User: The target is a DUF4430 domain-containing protein, or possibly one domain of it, from a candidate division KSB1 bacterium.

Target sequence: MTIRHTRLKWFLSLFFVLLGWSFTAAQTANEVSVTIEIFADSTNHLVATLRVPAGANAREVMDKHFKMDYADFTHRFVSGIAGFKAAAKDRKFWKLEIDGEASKVGIAEVKITKPMRLRWVMASF

Starting nanobody: QVQLVESGGGLVQAGGSLRLSCAASGFTTSERIVAWYRQAPGKEREWVAAIFTIGGSTKYADSVKGRFTISRDNAKNTVYLQMNSLKPEDTAVYYCYVYNFQDYWGQGTQVTVSA

Where is the binding site?

Expert: It centers on the target's aromatic Phe77, Phe93 and terminal Phe125, bordered by basic residues including Arg76, Arg91 and Lys95. Numbering is sequential along each chain and follows no antibody scheme. All structures and binding effects here are computed, and none is measured. Each variant is built on and compared with the incumbent, the best design so far.

User: What happens with F52S in CDR2 and F101G in CDR3 together?

Expert: The pair is predicted to leave binding about the same, so the starting design stays. Binder Phe52 rests on the target's Phe77, Ala88 and Phe125, and binder Phe101 on its Val105 and Gly106. Without these rings the nanobody docks differently: Ser52 hydrogen-bonds to the backbone of target Thr49, and Gly101 makes no lasting contact.

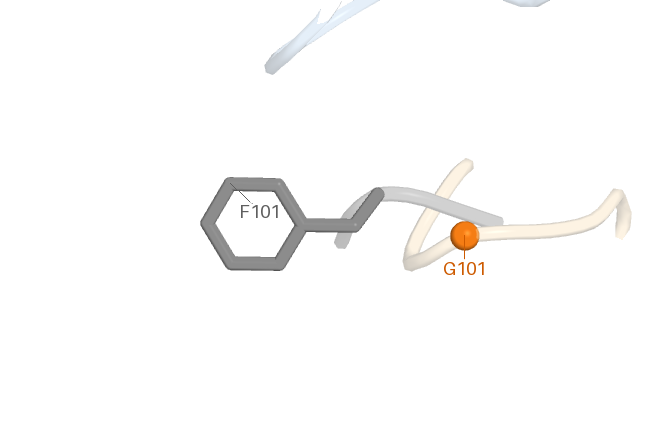
F101G, with the old binder laid onto the new pose and no target residue near enough to draw; close-ups show old side chains in gray, new ones in orange and target residues in blue. Throughout, dashed lines are the polar contacts of just the one model drawn; the text goes by what most predictions agree on, which may be fewer bonds.

User: What about N100G in CDR3?

Expert: This change is disfavored by the calculation and dropped. Binder Asn100 has no stable contact with the target, yet the glycine variant cannot be placed reliably. Contacts don't explain this; asparagine may help shape the loop.

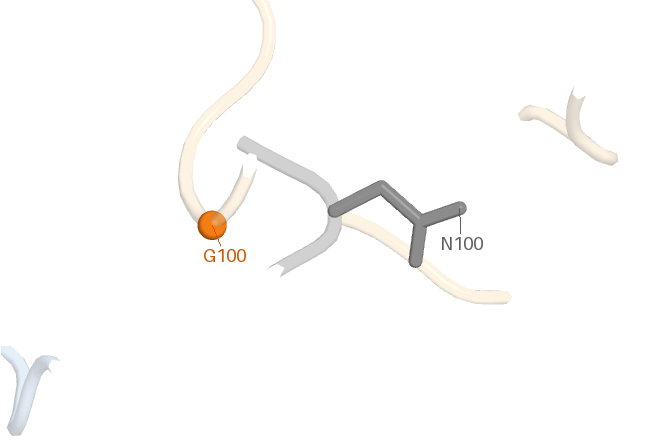
N100G laid onto the earlier pose, with no target residue near enough to draw.

User: And R32Y in CDR1?

Expert: R32Y is predicted to boost binding, and the variant becomes the incumbent. Binder Arg32 lies against target Phe77 but also near the like charge of target Arg76. Tyrosine keeps the Phe77 contact and adds target Ala71. The gain plausibly comes from replacing a repelled charge with a neutral ring.

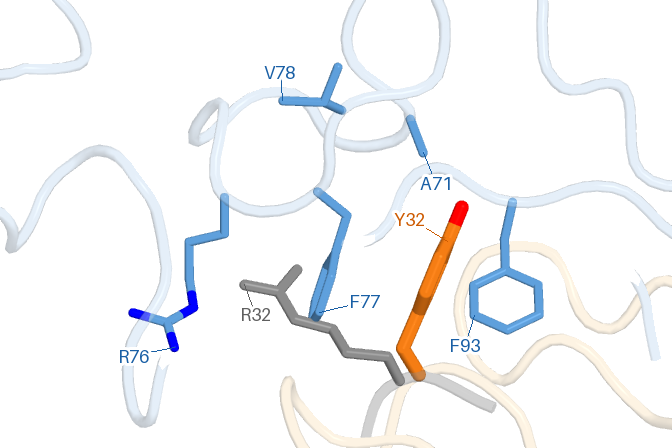
R32Y beside the target's Ala71, Arg76 and Phe77.

User: How do Y32W and I33G fare together in CDR1?

Expert: This variant is expected to be a much weaker binder, and no dependable pose emerges. In the incumbent, Tyr32 meets the target's Ala71 and Phe77, while binder Ile33 touches its Phe93 and Phe125. Glycine could leave a hydrophobic gap, or tryptophan could crowd the site; the effects cannot be separated.

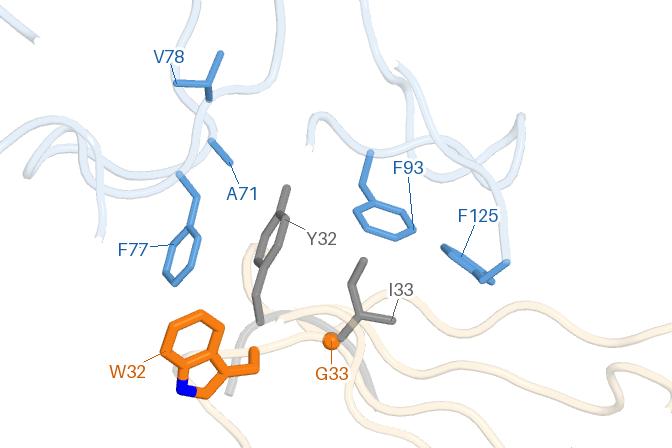
Y32W and I33G laid onto the earlier pose, near the target's Ala71, Phe77, Phe93 and Phe125.

User: What does F101L do in CDR3?

Expert: It is expected to reduce affinity sharply. Binder Phe101 now spans the target's Arg76, Phe77, Val105 and Gly106, whereas the leucine variant has no trustworthy placement. Leucine is also hydrophobic, but its branched shape may fit poorly where a flat ring lies.

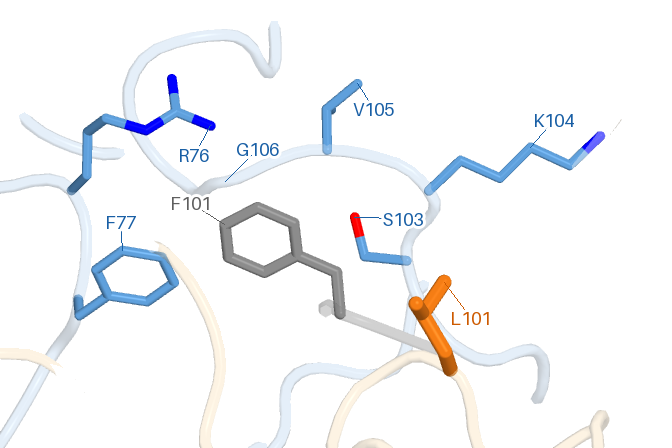
F101L laid onto the earlier pose, near the target's Arg76, Phe77, Val105 and Gly106.

User: How about F52K in CDR2 with Q102Y in CDR3?

Expert: The calculation strongly disfavors the combination and leaves its pose uncertain. Binder Phe52 covers the target's Ala88 and Phe125, and binder Gln102 leans on its Lys104. Putting lysine's charge on a nonpolar patch is a likely cost, though the tyrosine may contribute.

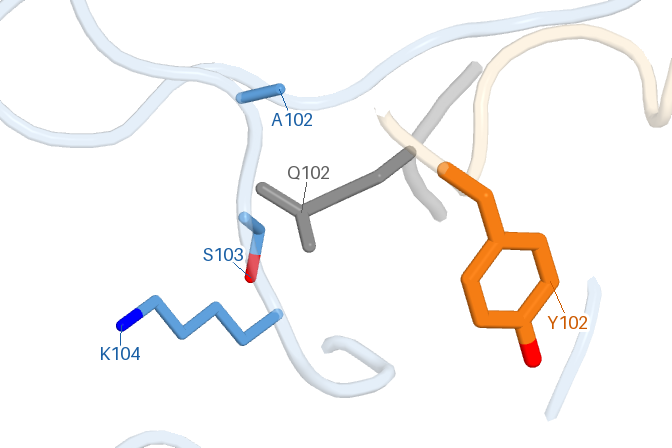
Q102Y laid onto the earlier pose, near the target's Ala102, Ser103 and Lys104.

User: And F52W in CDR2 with D103E in CDR3?

Expert: Together they are expected to enhance affinity, and both carry forward. Binder Trp52 keeps the contacts with the target's Ala88 and Phe125 and also reaches its Arg91. Binder Asp103's salt bridge to target Lys95 disappears, with Glu103 only grazing target Phe93.

The binder's Ala35 and Tyr97 close in on target Phe125 as its Trp47 withdraws, and its Tyr99 leaves target Lys95. The larger ring may drive the gain, but neither change is isolated.

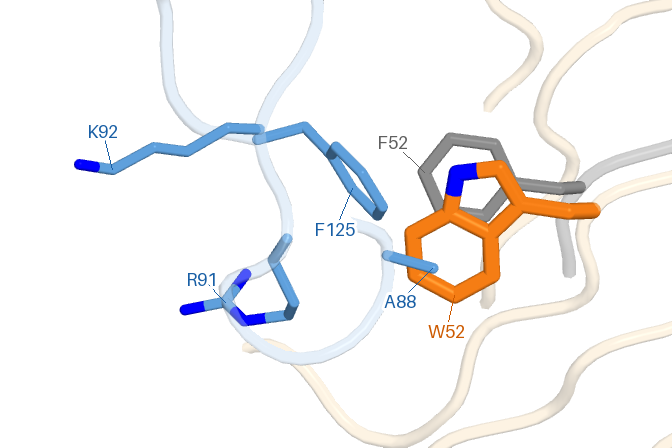
F52W among the target's Ala88, Arg91, Lys92 and Phe125.

User: What is the effect of Y32K in CDR1?

Expert: Y32K is predicted to diminish binding greatly. Binder Tyr32's contacts with the target's Ala71 and Phe77 vanish, and lysine forms no lasting replacement, although binder Ile33 picks up Phe77. Together with the earlier arginine result, this suggests that positive charge suits the position poorly.

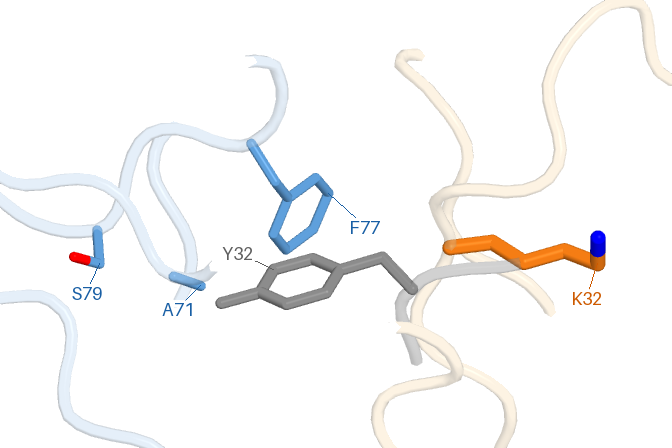
Y32K with the target's Ala71, Phe77 and Ser79.

User: What about F101G alone in CDR3?

Expert: The variant is expected to be a stronger binder and takes over as incumbent. Where binder Phe101 presses on the target's Arg76, Phe77, Val105 and Gly106, glycine merely brushes them and nearby Ile107.

The pose shifts. Binder Thr29 gains the target's Asp72 and Phe73, and binder Glu31 gains its Ala71. Meanwhile binder Tyr32 loses Ala71 and Phe77, and binder Trp47 leaves target Arg91. Glycine may let the nanobody settle in a way the ring prevents.

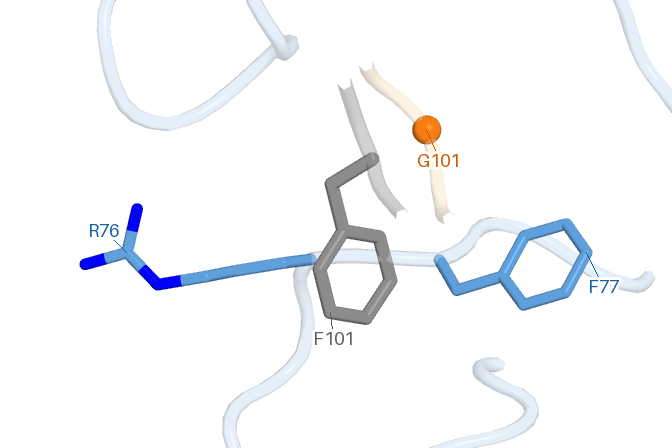
F101G near the target's Arg76 and Phe77, with the old binder laid onto the new pose.

User: How does I33K in CDR1 fare?

Expert: A large drop in affinity is expected, and the variant has no convincing pose. Binder Ile33 nestles among the target's Phe77, Phe93 and Phe125. Burying a charge between these rings is probably costly, and the earlier variant containing I33G also fits a need for hydrophobic bulk here.

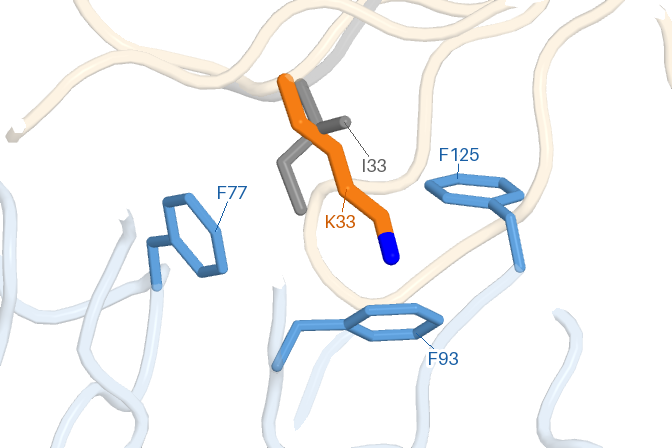
I33K laid onto the earlier pose, among the target's Phe77, Phe93 and Phe125.

User: What of T29G in CDR1 with N100G in CDR3?

Expert: The pair is predicted to diminish binding. Binder Thr29's contacts with the target's Asp72 and Phe73 go with its side chain, and binder Glu31 also loses Asp72. Binder position 100 skims the target's Arg76 and Phe77 either way. Lost CDR1 packing may matter, but N100G could account for the drop.

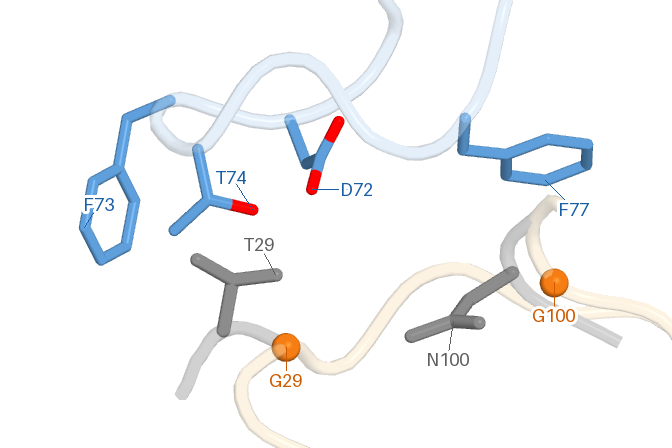
T29G and N100G with the target's Asp72, Phe73, Thr74 and Phe77.

User: And T29H in CDR1 with Y99E in CDR3?

Expert: This combination is heavily disfavored by the calculation, with no reliable placement. Binder Thr29 sits against the target's Asp72 and Phe73. Binder Tyr99 contacts its Phe77 and Phe93 and hydrogen-bonds to the backbone of its Trp94. Glutamate would put charge against those rings, a plausible cause, though histidine's share is unknown.

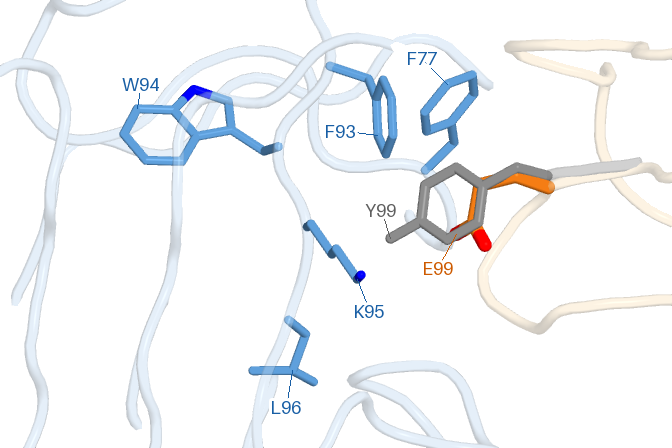
Y99E laid onto the earlier pose, near the target's Phe77, Phe93 and Trp94.

User: What does N100G do alone in this incumbent's CDR3?

Expert: It is expected to give a weaker binder. Both asparagine and glycine only skim the target's Arg76 and Phe77, but other contacts rearrange. Binder Thr29 trades target Phe73 for Arg76, binder Glu31 loses target Ala71, and binder Ser57 loses target Arg91, while binder Ile54 gains target Ala88. Every variant with N100G is disfavored, suggesting that asparagine supports the loop's shape.

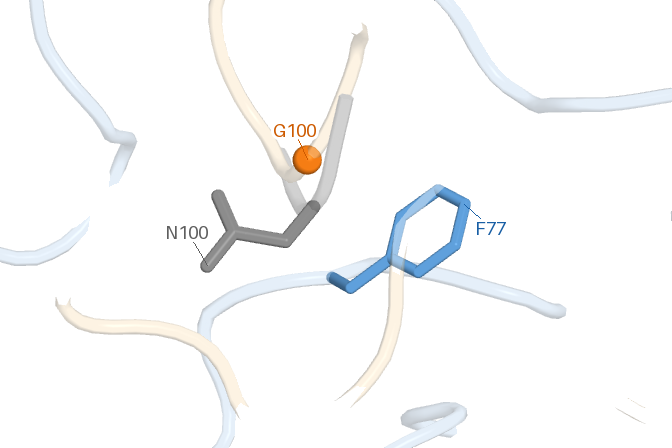
N100G beside target Phe77.

User: How about G101L in CDR3?

Expert: G101L is predicted to diminish binding substantially. Leucine turns glycine's light touch on the target's Val105 and Gly106 into real packing, but the pose moves. Binder Thr29 loses the target's Asp72 and Phe73, and binder Glu31 loses its Ala71. New contacts, such as binder Trp47 with target Arg91, apparently do not compensate.

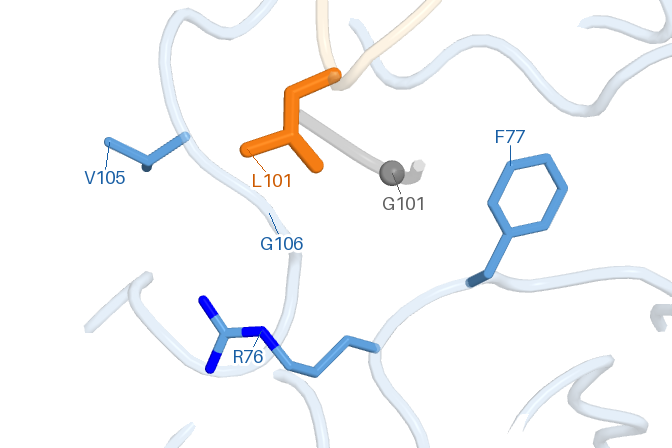
G101L with the target's Arg76, Phe77, Val105 and Gly106.

User: And Q102R in CDR3?

Expert: Affinity is expected to stay about level, so glutamine remains. Binder Gln102 touches target Val105. Arginine also lies along the target's Lys104 and Gly106 and hydrogen-bonds to the Lys104 backbone. Placing a positive charge near that lysine may offset the added contacts.

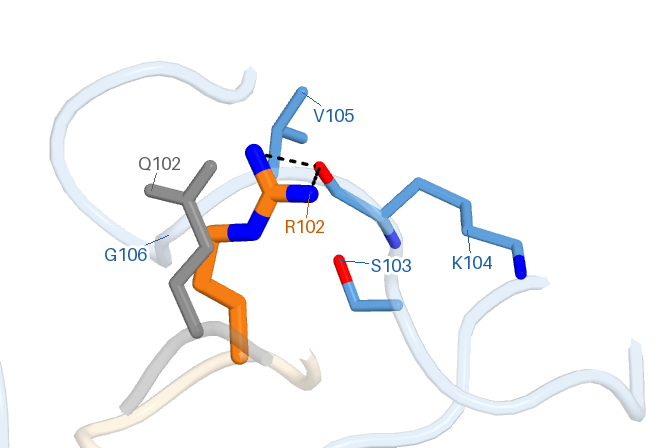
Q102R alongside the target's Lys104, Val105 and Gly106.

User: What happens with Y99V in CDR3?

Expert: The variant is expected to be a far weaker binder, and its pose is unresolved. Valine is probably too short to replace binder Tyr99 against the target's Phe77 and Phe93, and it has no hydroxyl to offer the backbone of target Trp94. Hydrophobicity alone seems insufficient here.

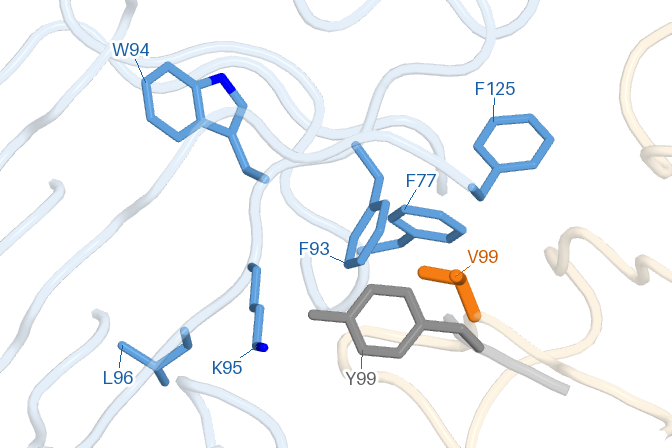
Y99V laid onto the earlier pose, near the target's Phe77, Phe93 and Trp94.

User: What about S57Q in CDR2?

Expert: The calculation is essentially indifferent to it, and serine stays. Binder Ser57 hydrogen-bonds to the backbone of target Ala88 and touches target Arg91. Glutamine rests against the target's Ala88, Lys89 and Arg91 and hydrogen-bonds to Arg91 instead, apparently an even exchange.

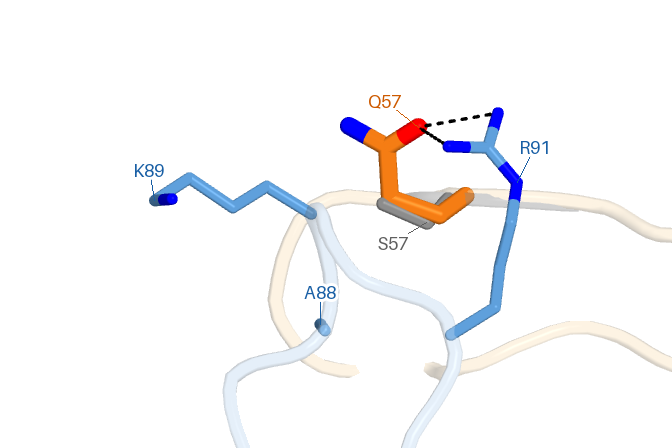
S57Q with the target's Ala88, Lys89 and Arg91.

User: And G101S in CDR3?

Expert: G101S is expected to reduce affinity severely. Where glycine makes only glancing contact, serine hydrogen-bonds to the backbone of target Arg76. Binder Glu103 gains a salt bridge to target Lys95 and binder Glu31 reaches target Phe77, while binder Ser57 loses target Arg91.

These contacts don't explain so large a drop. Since serine and leucine both fare worse than phenylalanine's replacement by glycine, and phenylalanine itself is tolerated, size alone is unlikely to be the reason; glycine's backbone freedom may matter.

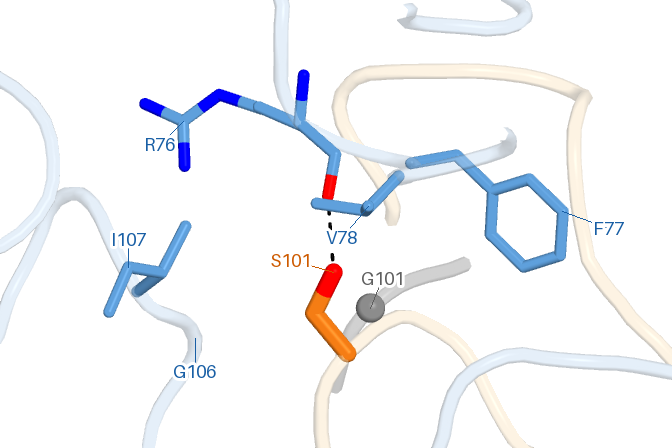
G101S near the target's Arg76, Phe77, Gly106 and Ile107.

User: Which design comes out best overall?

Expert: The incumbent carrying R32Y, F52W, F101G and D103E. It is expected to be a much stronger binder than the starting nanobody, and its interface is confidently modelled.

Final sequence: QVQLVESGGGLVQAGGSLRLSCAASGFTTSEYIVAWYRQAPGKEREWVAAIWTIGGSTKYADSVKGRFTISRDNAKNTVYLQMNSLKPEDTAVYYCYVYNGQEYWGQGTQVTVSA

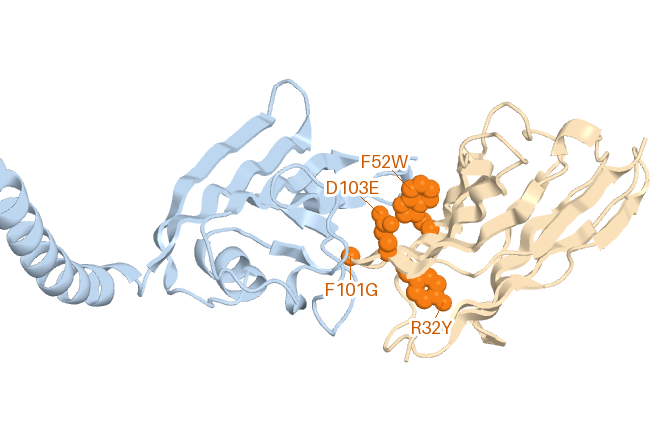
The final complex, with the target in pale blue, the binder in pale orange and side chains that differ from the start as orange spheres.

User: What does this target want from a binder?

Expert: The predictions favor nonpolar cover for the target's Phe77, Phe93 and Phe125. On the binder, that means hydrophobic Ile33 between the rings, Tyr99 with its ring and its hydrogen bond to the target Trp94 backbone, and a large aromatic at position 52, where tryptophan reaches the target's Ala88, Arg91, Lys92 and Phe125. The binder's Ala35, Tyr37, Trp47, Ala50 and Tyr97 further enclose Phe125.

Glycine at binder position 101 is favored in this pose, with binder Thr29 and Glu31 against the target's Ala71 to Phe73 loop. The binder's Asn100 and Tyr32 are worth keeping despite little final contact, while its positions 57 and 102 tolerate the longer polar side chains tried.

The predictions argue against positive charge at binder positions 32 and 33, and probably 52, against losing the ring at 99, and against glycine at 100 or leucine or serine at 101. Added hydrogen bonds and salt bridges do not by themselves improve predicted binding.